A minibinder against a VbhA antitoxin domain

How does a helical binder cover a greasy surface that has both positive and negative charges around it? That was the problem posed by this site on an antitoxin VbhA domain-containing protein from Pseudomonadota, where helices and loops presented aliphatic and aromatic side chains alongside acids and bases. All structures and binding effects here were computed from modelled interfaces, not measured.

The target sequence was: MGKNPNPKISDEERVRRKAAIDVARGSVRFEGIILSDAVEEANRRFIEGELTGDEHIEAVKAAVGWKG

The starting minibinder, 80 residues long, was: SPEARRRRLEAFRRIIRMLKRYLRNGMNPEDEEALKLFAANAAQALNEEALGVVDRMFDYIKEGSREGLEEALRELEAMV

Backbone model:
């Protein structure tokens, strides 16, 4: 059971976010989509509490080259 | 490619289902997160037109705009 030395979110929230990302990855994988390394890094930052949900969306948009 | 097009259509259909659930279930936080995470992670498979609608969908979620989300749903349904 690793500890985040400077957590922005609880360990419980981190685990919850990981489960949600795992579900999303599996769902897009079922549709034949393999996430790029850039998208996976954005997902990792969200899981670890480095990004809010809104910041995560912006990071993924940047990772896929979306100007939006 | 025919496979890329198929993946795109299936991604559209799942986004539509999740958005319908979000609207039907009172726009609750769990449905919101699931929808946002799927749509964001599916974005690399979407064409430019669909990305535009999804971008507006994210804005409407942030605003809490049911009317805007219903419009986005209609636009997505028209693409399928």
């Amino acid at each position: 059971m690793g500890k985040n030395p400077n957590p922005k979110i609880s360990d419980e929230e981190r685990v919850r976010r990981k489960a949600a990302i795992d579900v999303a990855r599996g769902s897009v994988r079922f549709e034949g989509i393999i996430l790029s390394d850039a998208v996976e890094e954005a997902n990792r930052r969200f899981i670890e509490g480095e990004l809010t949900g809104d910041e995560h969306i912006e990071a993924v948009k940047a990772a896929v080259g979306w100007k939006g | 490619s025919p496979e890329a097009r198929r993946r795109r259509l299936e991604a559209f259909r799942r986004i539509i289902r999740m958005l319908k659930r979000y609207l039907r279930n009172g726009m609750n936080p769990e449905d919101e997160e699931a929808l946002k995470l799927f749509a964001a992670n599916a974005a690399q498979a979407l064409n430019e037109e669909a990305l535009g609608v999804v971008d507006r969908m994210f804005d409407y979620i942030k605003e809490g705009s049911r009317e805007g989300l219903e419009e986005a749903l209609r636009e997505l349904e028209a693409m399928v």

The binder's second helix laid Leu37, Phe38 and Ala40 against the target, with Glu33 and Lys36 forming salt bridges. Its first helix faced target Glu31, and its third gathered around target Trp66. Each variant changed the best binder so far, which I call the reference, and was compared with it.

The Ala45Lys + Asp55Gln variant was predicted to bind less tightly than the reference. On the second helix, Lys45 still lay against target Ile33. On the third, Gln55 traded a salt bridge with target Lys61 for a hydrogen bond and lost contact with target Trp66. Either a charge beside a hydrophobic residue or the missing ion pair could have been responsible.

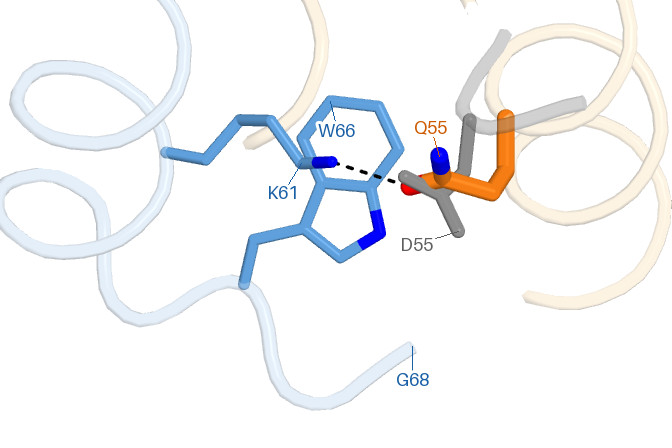
Asp55Gln near target Lys61 and Trp66, with the old side chain gray, the new one orange and target residues blue. Dashes in these pictures mark polar contacts in a single prediction; the text goes by what most predictions agree on, which may be fewer bonds.

As for Gln44Asn, on the second helix, modelled binding matched the reference. Glutamine had touched target Ile33 and hydrogen-bonded to the backbone of target Ile34. The shorter amide gave up both and rested against target Val64, apparently an even exchange.

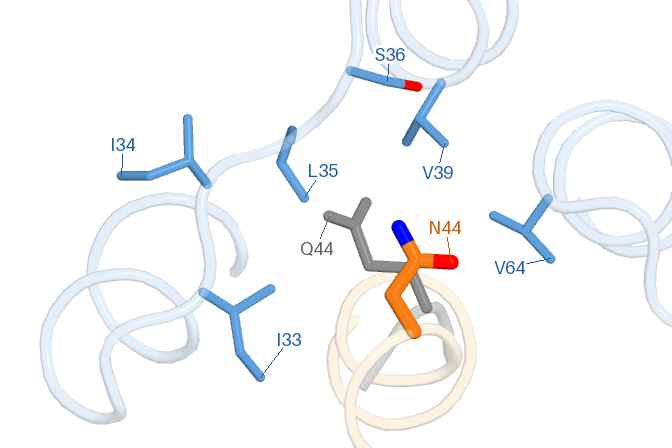
Gln44Asn with target Ile33, Ile34 and Val64.

Predicted binding strength for Arg14Phe + Glu33Asp was lower. On the first helix, Arg14 had made a salt bridge to target Glu31 and a hydrogen bond to target Ser27, whereas phenylalanine merely leaned on that glutamate. Asp33, one carbon shorter than its predecessor, lost the bridge to target Arg16. Both ion pairs went together, so their costs could not be separated.

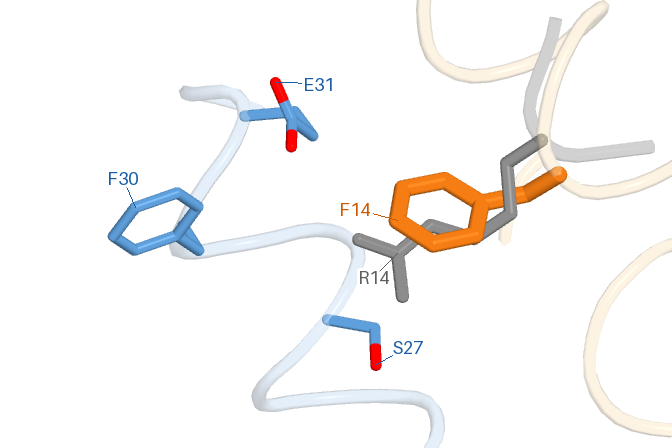
Arg14Phe with target Ser27, Phe30 and Glu31.

The Glu33Tyr variant was expected to bind less tightly. The ring found target Ala20 and Phe46, but the bridge to target Arg16 disappeared, and binder Leu37 lost its own contact with that alanine. The new packing probably did not repay the lost charge pairing.

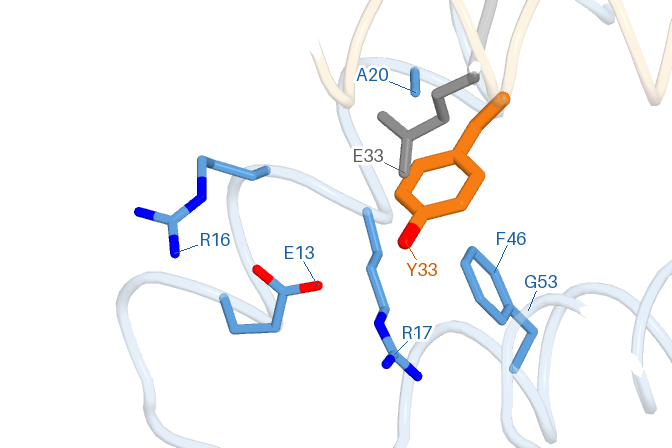
Glu33Tyr with target Arg16, Ala20 and Phe46.

With Gln44Gly, the binder was predicted to hold on just like the reference. Glycine kept no lasting contact with the target, suggesting that glutamine's grip on the loop at target Ile33 and Ile34 brought little net benefit.

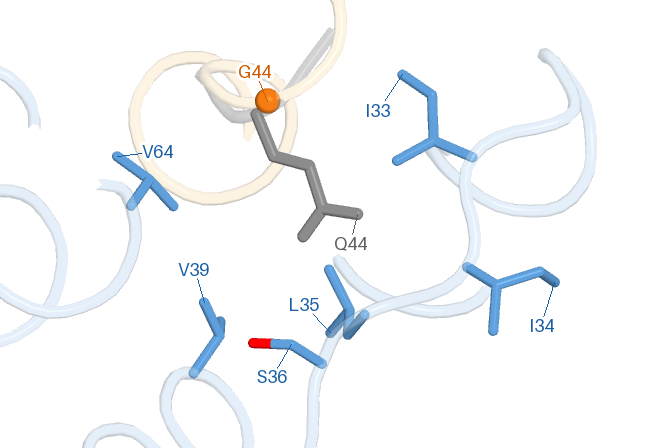
Gln44Gly beside the target loop from Ile33 to Ser36.

Computed affinity for Phe58Ser was about level with the reference. This third-helix ring had covered target Ile57 and Trp66, while serine only grazed the isoleucine. Binder Ala43 and Val54 also lost the tryptophan. The contacts did not explain why so much packing was dispensable.

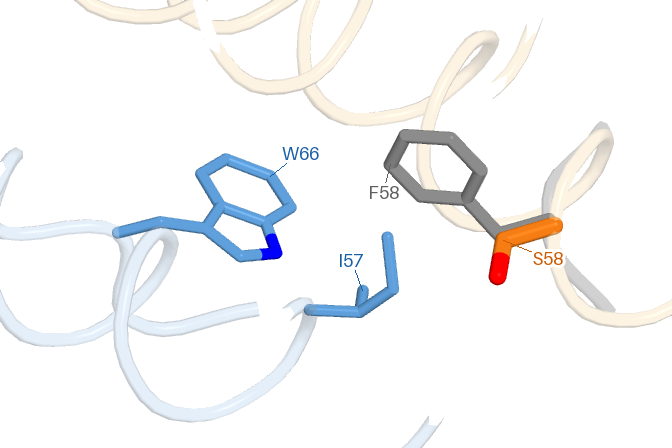
Phe58Ser with target Ile57 and Trp66.

The Glu10Gly variant was predicted to bind far more tightly, and it became the reference. On the first helix, Glu10 had held its negative charge close to target Glu31; glycine made only glancing contact. Relief of that repulsion was the likeliest explanation. Nearby, binder Arg7 exchanged contact with target Glu31 for Ile33, and binder Arg14 lost its hydrogen bond to target Ser27.

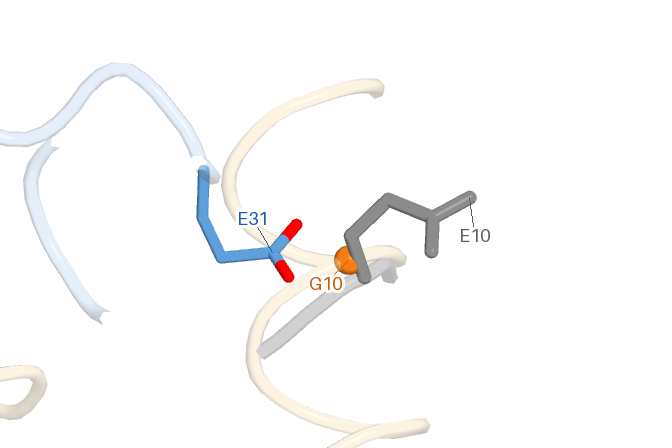
Glu10Gly beside target Glu31.

For Arg14Lys, modelled binding was much like that of the new reference. Lysine only brushed target Ser27 and Glu31, without arginine's salt bridge. Keeping a positive charge in the neighbourhood may have been enough.

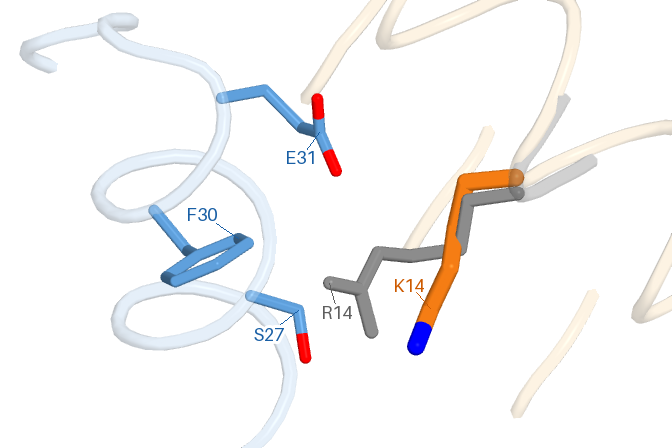
Arg14Lys with target Ser27, Phe30 and Glu31.

Predicted binding strength for Ala45Ile fell below the reference. Both side chains touched target Ile33, but with isoleucine present, binder Arg7 no longer did. Crowding was a plausible cause, and would also fit the earlier variant carrying lysine here.

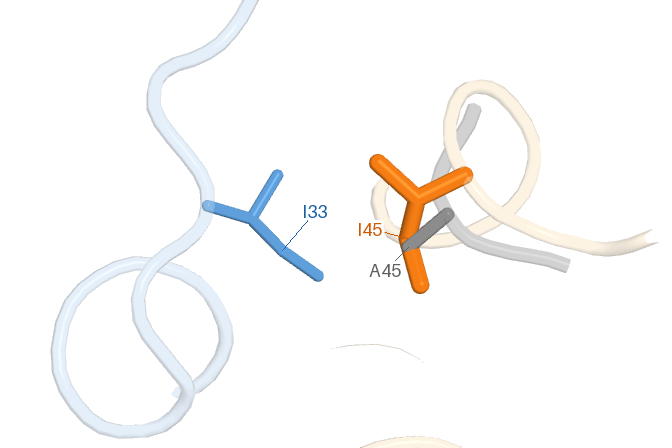
Ala45Ile beside target Ile33.

The Phe12Ile + Arg14Lys variant was expected to bind more tightly, and both changes were carried forward. Position 12, on the first helix, had no persistent target contact before or after, and Lys14 again gave up the bridge to target Glu31. Elsewhere, binder Leu37 gained target Phe46, and binder Asn41 gained target Val28. Since Arg14Lys alone had been neutral, Phe12Ile seemed to matter, by itself or with the lysine, perhaps by altering how the helices settled.

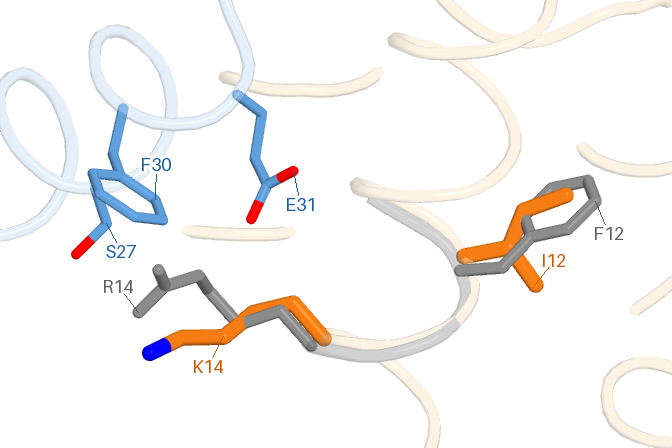
Phe12Ile + Arg14Lys with target Ser27, Phe30 and Glu31.

Turning to Gln44Glu, predicted binding stayed about the same. Glutamate left target Ile33 and Ile34, hydrogen-bonded to both backbone and side chain of target Ser36, and lay against target Val39 and Val64. One set of contacts apparently substituted for the other.

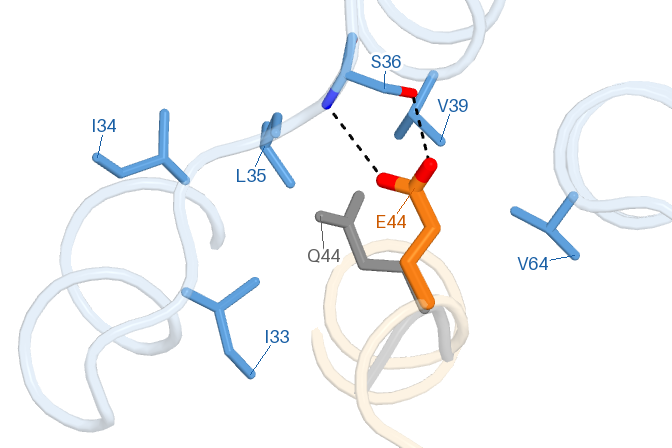
Gln44Glu with target Ser36, Val39 and Val64.

Computed affinity for Ala43Met was higher, making it the reference. On the second helix, alanine had touched target Trp66; methionine reached target Lys61 and Val64 instead. The tryptophan meanwhile gained packing from binder Glu48 and a hydrogen bond from binder Asp55. A long, flexible, nonpolar side chain plausibly suited the valine and the hydrocarbon stem of the lysine.

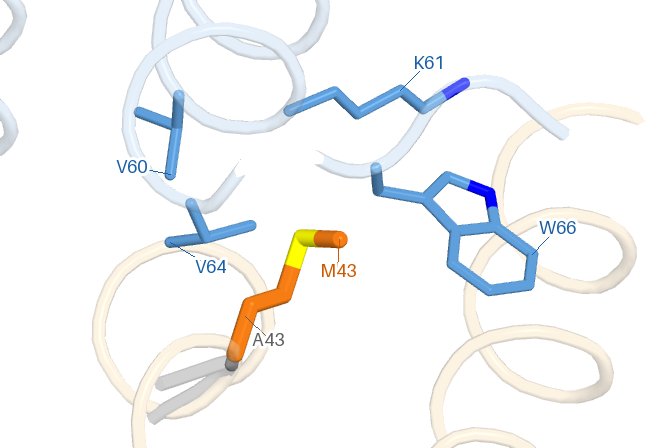
Ala43Met with target Lys61, Val64 and Trp66.

The Glu48Arg variant was predicted to bind about as well as the reference. Either side chain at this third-helix position rested on target Trp66, suggesting that the sign of the charge mattered little there.

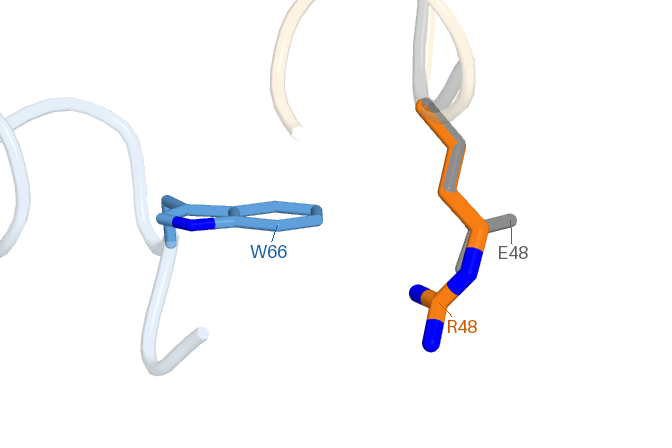
Glu48Arg beside target Trp66.

As for Gln44Glu, now next to Met43, modelled binding was essentially unchanged. Contacts with target Ile33, Ile34 and Leu35 gave way to an arrangement around target Ser36, Val39 and Val64, much as before.

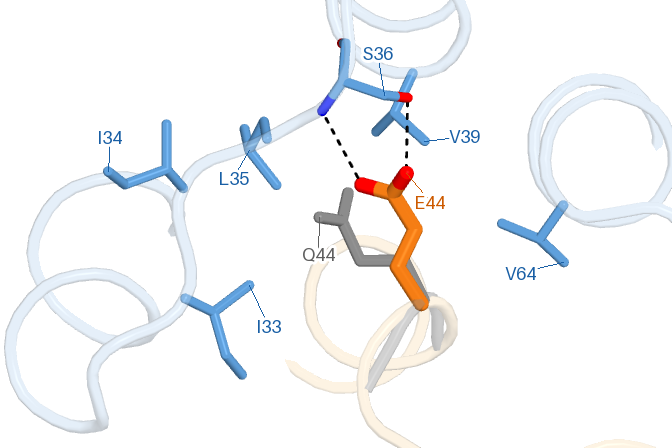
Gln44Glu with target Leu35, Ser36, Val39 and Val64.

Predicted binding strength for Arg17Leu + Gly52Ser was level with the reference. On the first helix, position 17 lost a marginal contact with target Glu31. On the third, serine settled against target Trp66, which glycine had only skimmed. These effects may have been small, or may have cancelled.

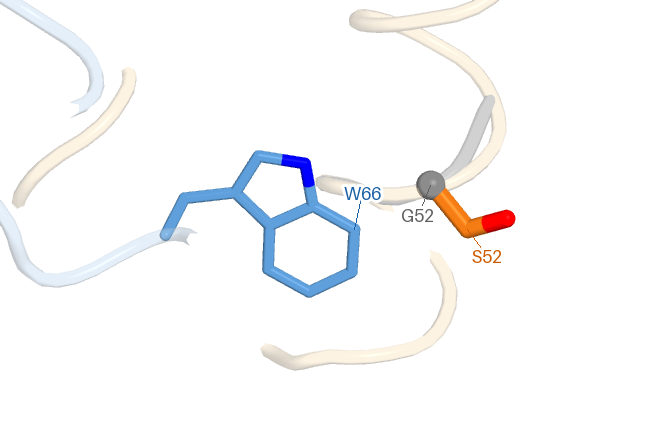
Gly52Ser beside target Trp66.

The Lys14Arg + Gln44Glu variant was expected to match the reference in affinity. Arginine restored the salt bridge to target Glu31 and the packing against target Ser27, while glutamate again bonded to target Ser36. This agreed with the indifference seen when each position was changed alone.

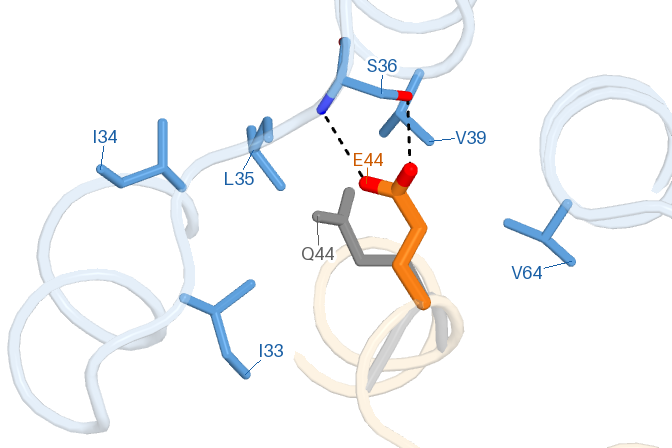
Gln44Glu with target Ile33, Ser36 and Val64.

With Ala42Ser, on the second helix, computed binding again resembled the reference. Both residues sat at the fringe of target Val28 and Ile33, so there was probably room for the hydroxyl, although binder Asn41 lost contact with that valine.

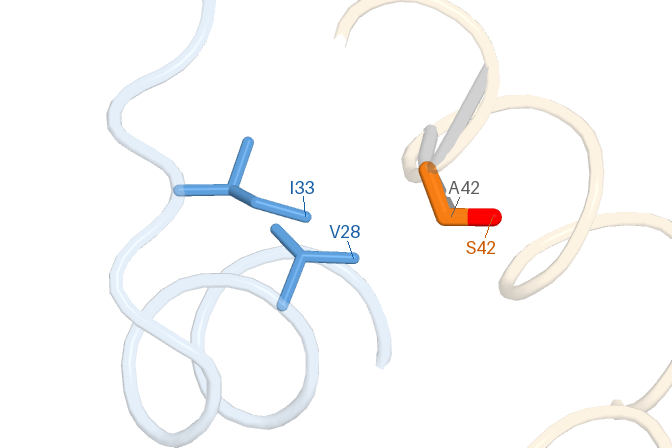
Ala42Ser with target Val28 and Ile33.

Predicted affinity for Leu37Val + Gln44Phe was lower. Valine kept target Ile21 but swapped target Ala20 for Phe46. The new phenylalanine lost glutamine's packing and hydrogen bonds along the target loop and scarcely reached target Val64. Position 44 had tolerated even glycine, which cast suspicion on the shortened residue 37, but an ill-fitting ring could not be excluded.

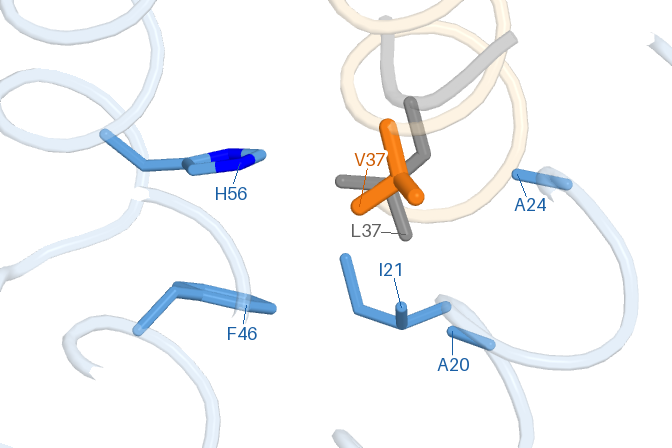
Leu37Val with target Ala20, Ile21 and Phe46.

The best design of the series carried Glu10Gly + Phe12Ile + Arg14Lys + Ala43Met, and was predicted to bind far more tightly than the start, with a confidently modelled interface.

Its sequence was: SPEARRRRLGAIRKIIRMLKRYLRNGMNPEDEEALKLFAANAMQALNEEALGVVDRMFDYIKEGSREGLEEALRELEAMV

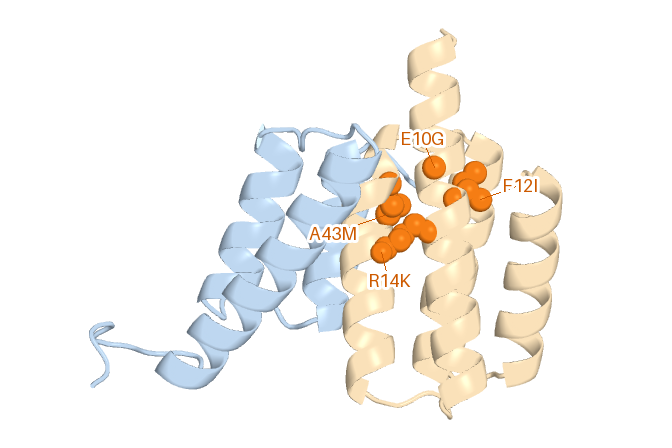
The final complex, with the target pale blue, the binder pale orange and side chains that differ from the start as orange spheres.

So what did this target want? In the models, the binder's second helix carried the interface, with hydrophobic Leu37, Phe38 and Ala40, a hydrogen bond from Asn41 to target Asn43, and Glu33 and Lys36 paired with target Arg16 and Asp54. Binder Arg7 lay along the target loop, while binder Glu48, Leu51 and Asp55 surrounded target Trp66, the aspartate also pairing with target Lys61. Several of these positions were never varied, so their importance rested on contacts alone.

Above all, the predictions favored removing the acid at binder position 10, opposite target Glu31, though only glycine was tried. They also favored methionine at 43, isoleucine at 12 together with lysine at 14, glutamate at 33 and a small residue at 45. Position 44 accepted glycine or several polar side chains, and 42, 48 and 58 tolerated the replacements tested. The predictions argued against bulk at 45 and against losing the salt bridge at 33 and, less certainly because those changes came in pairs, against shortening Leu37, neutralizing Asp55 or placing aromatic rings at 14 and 44.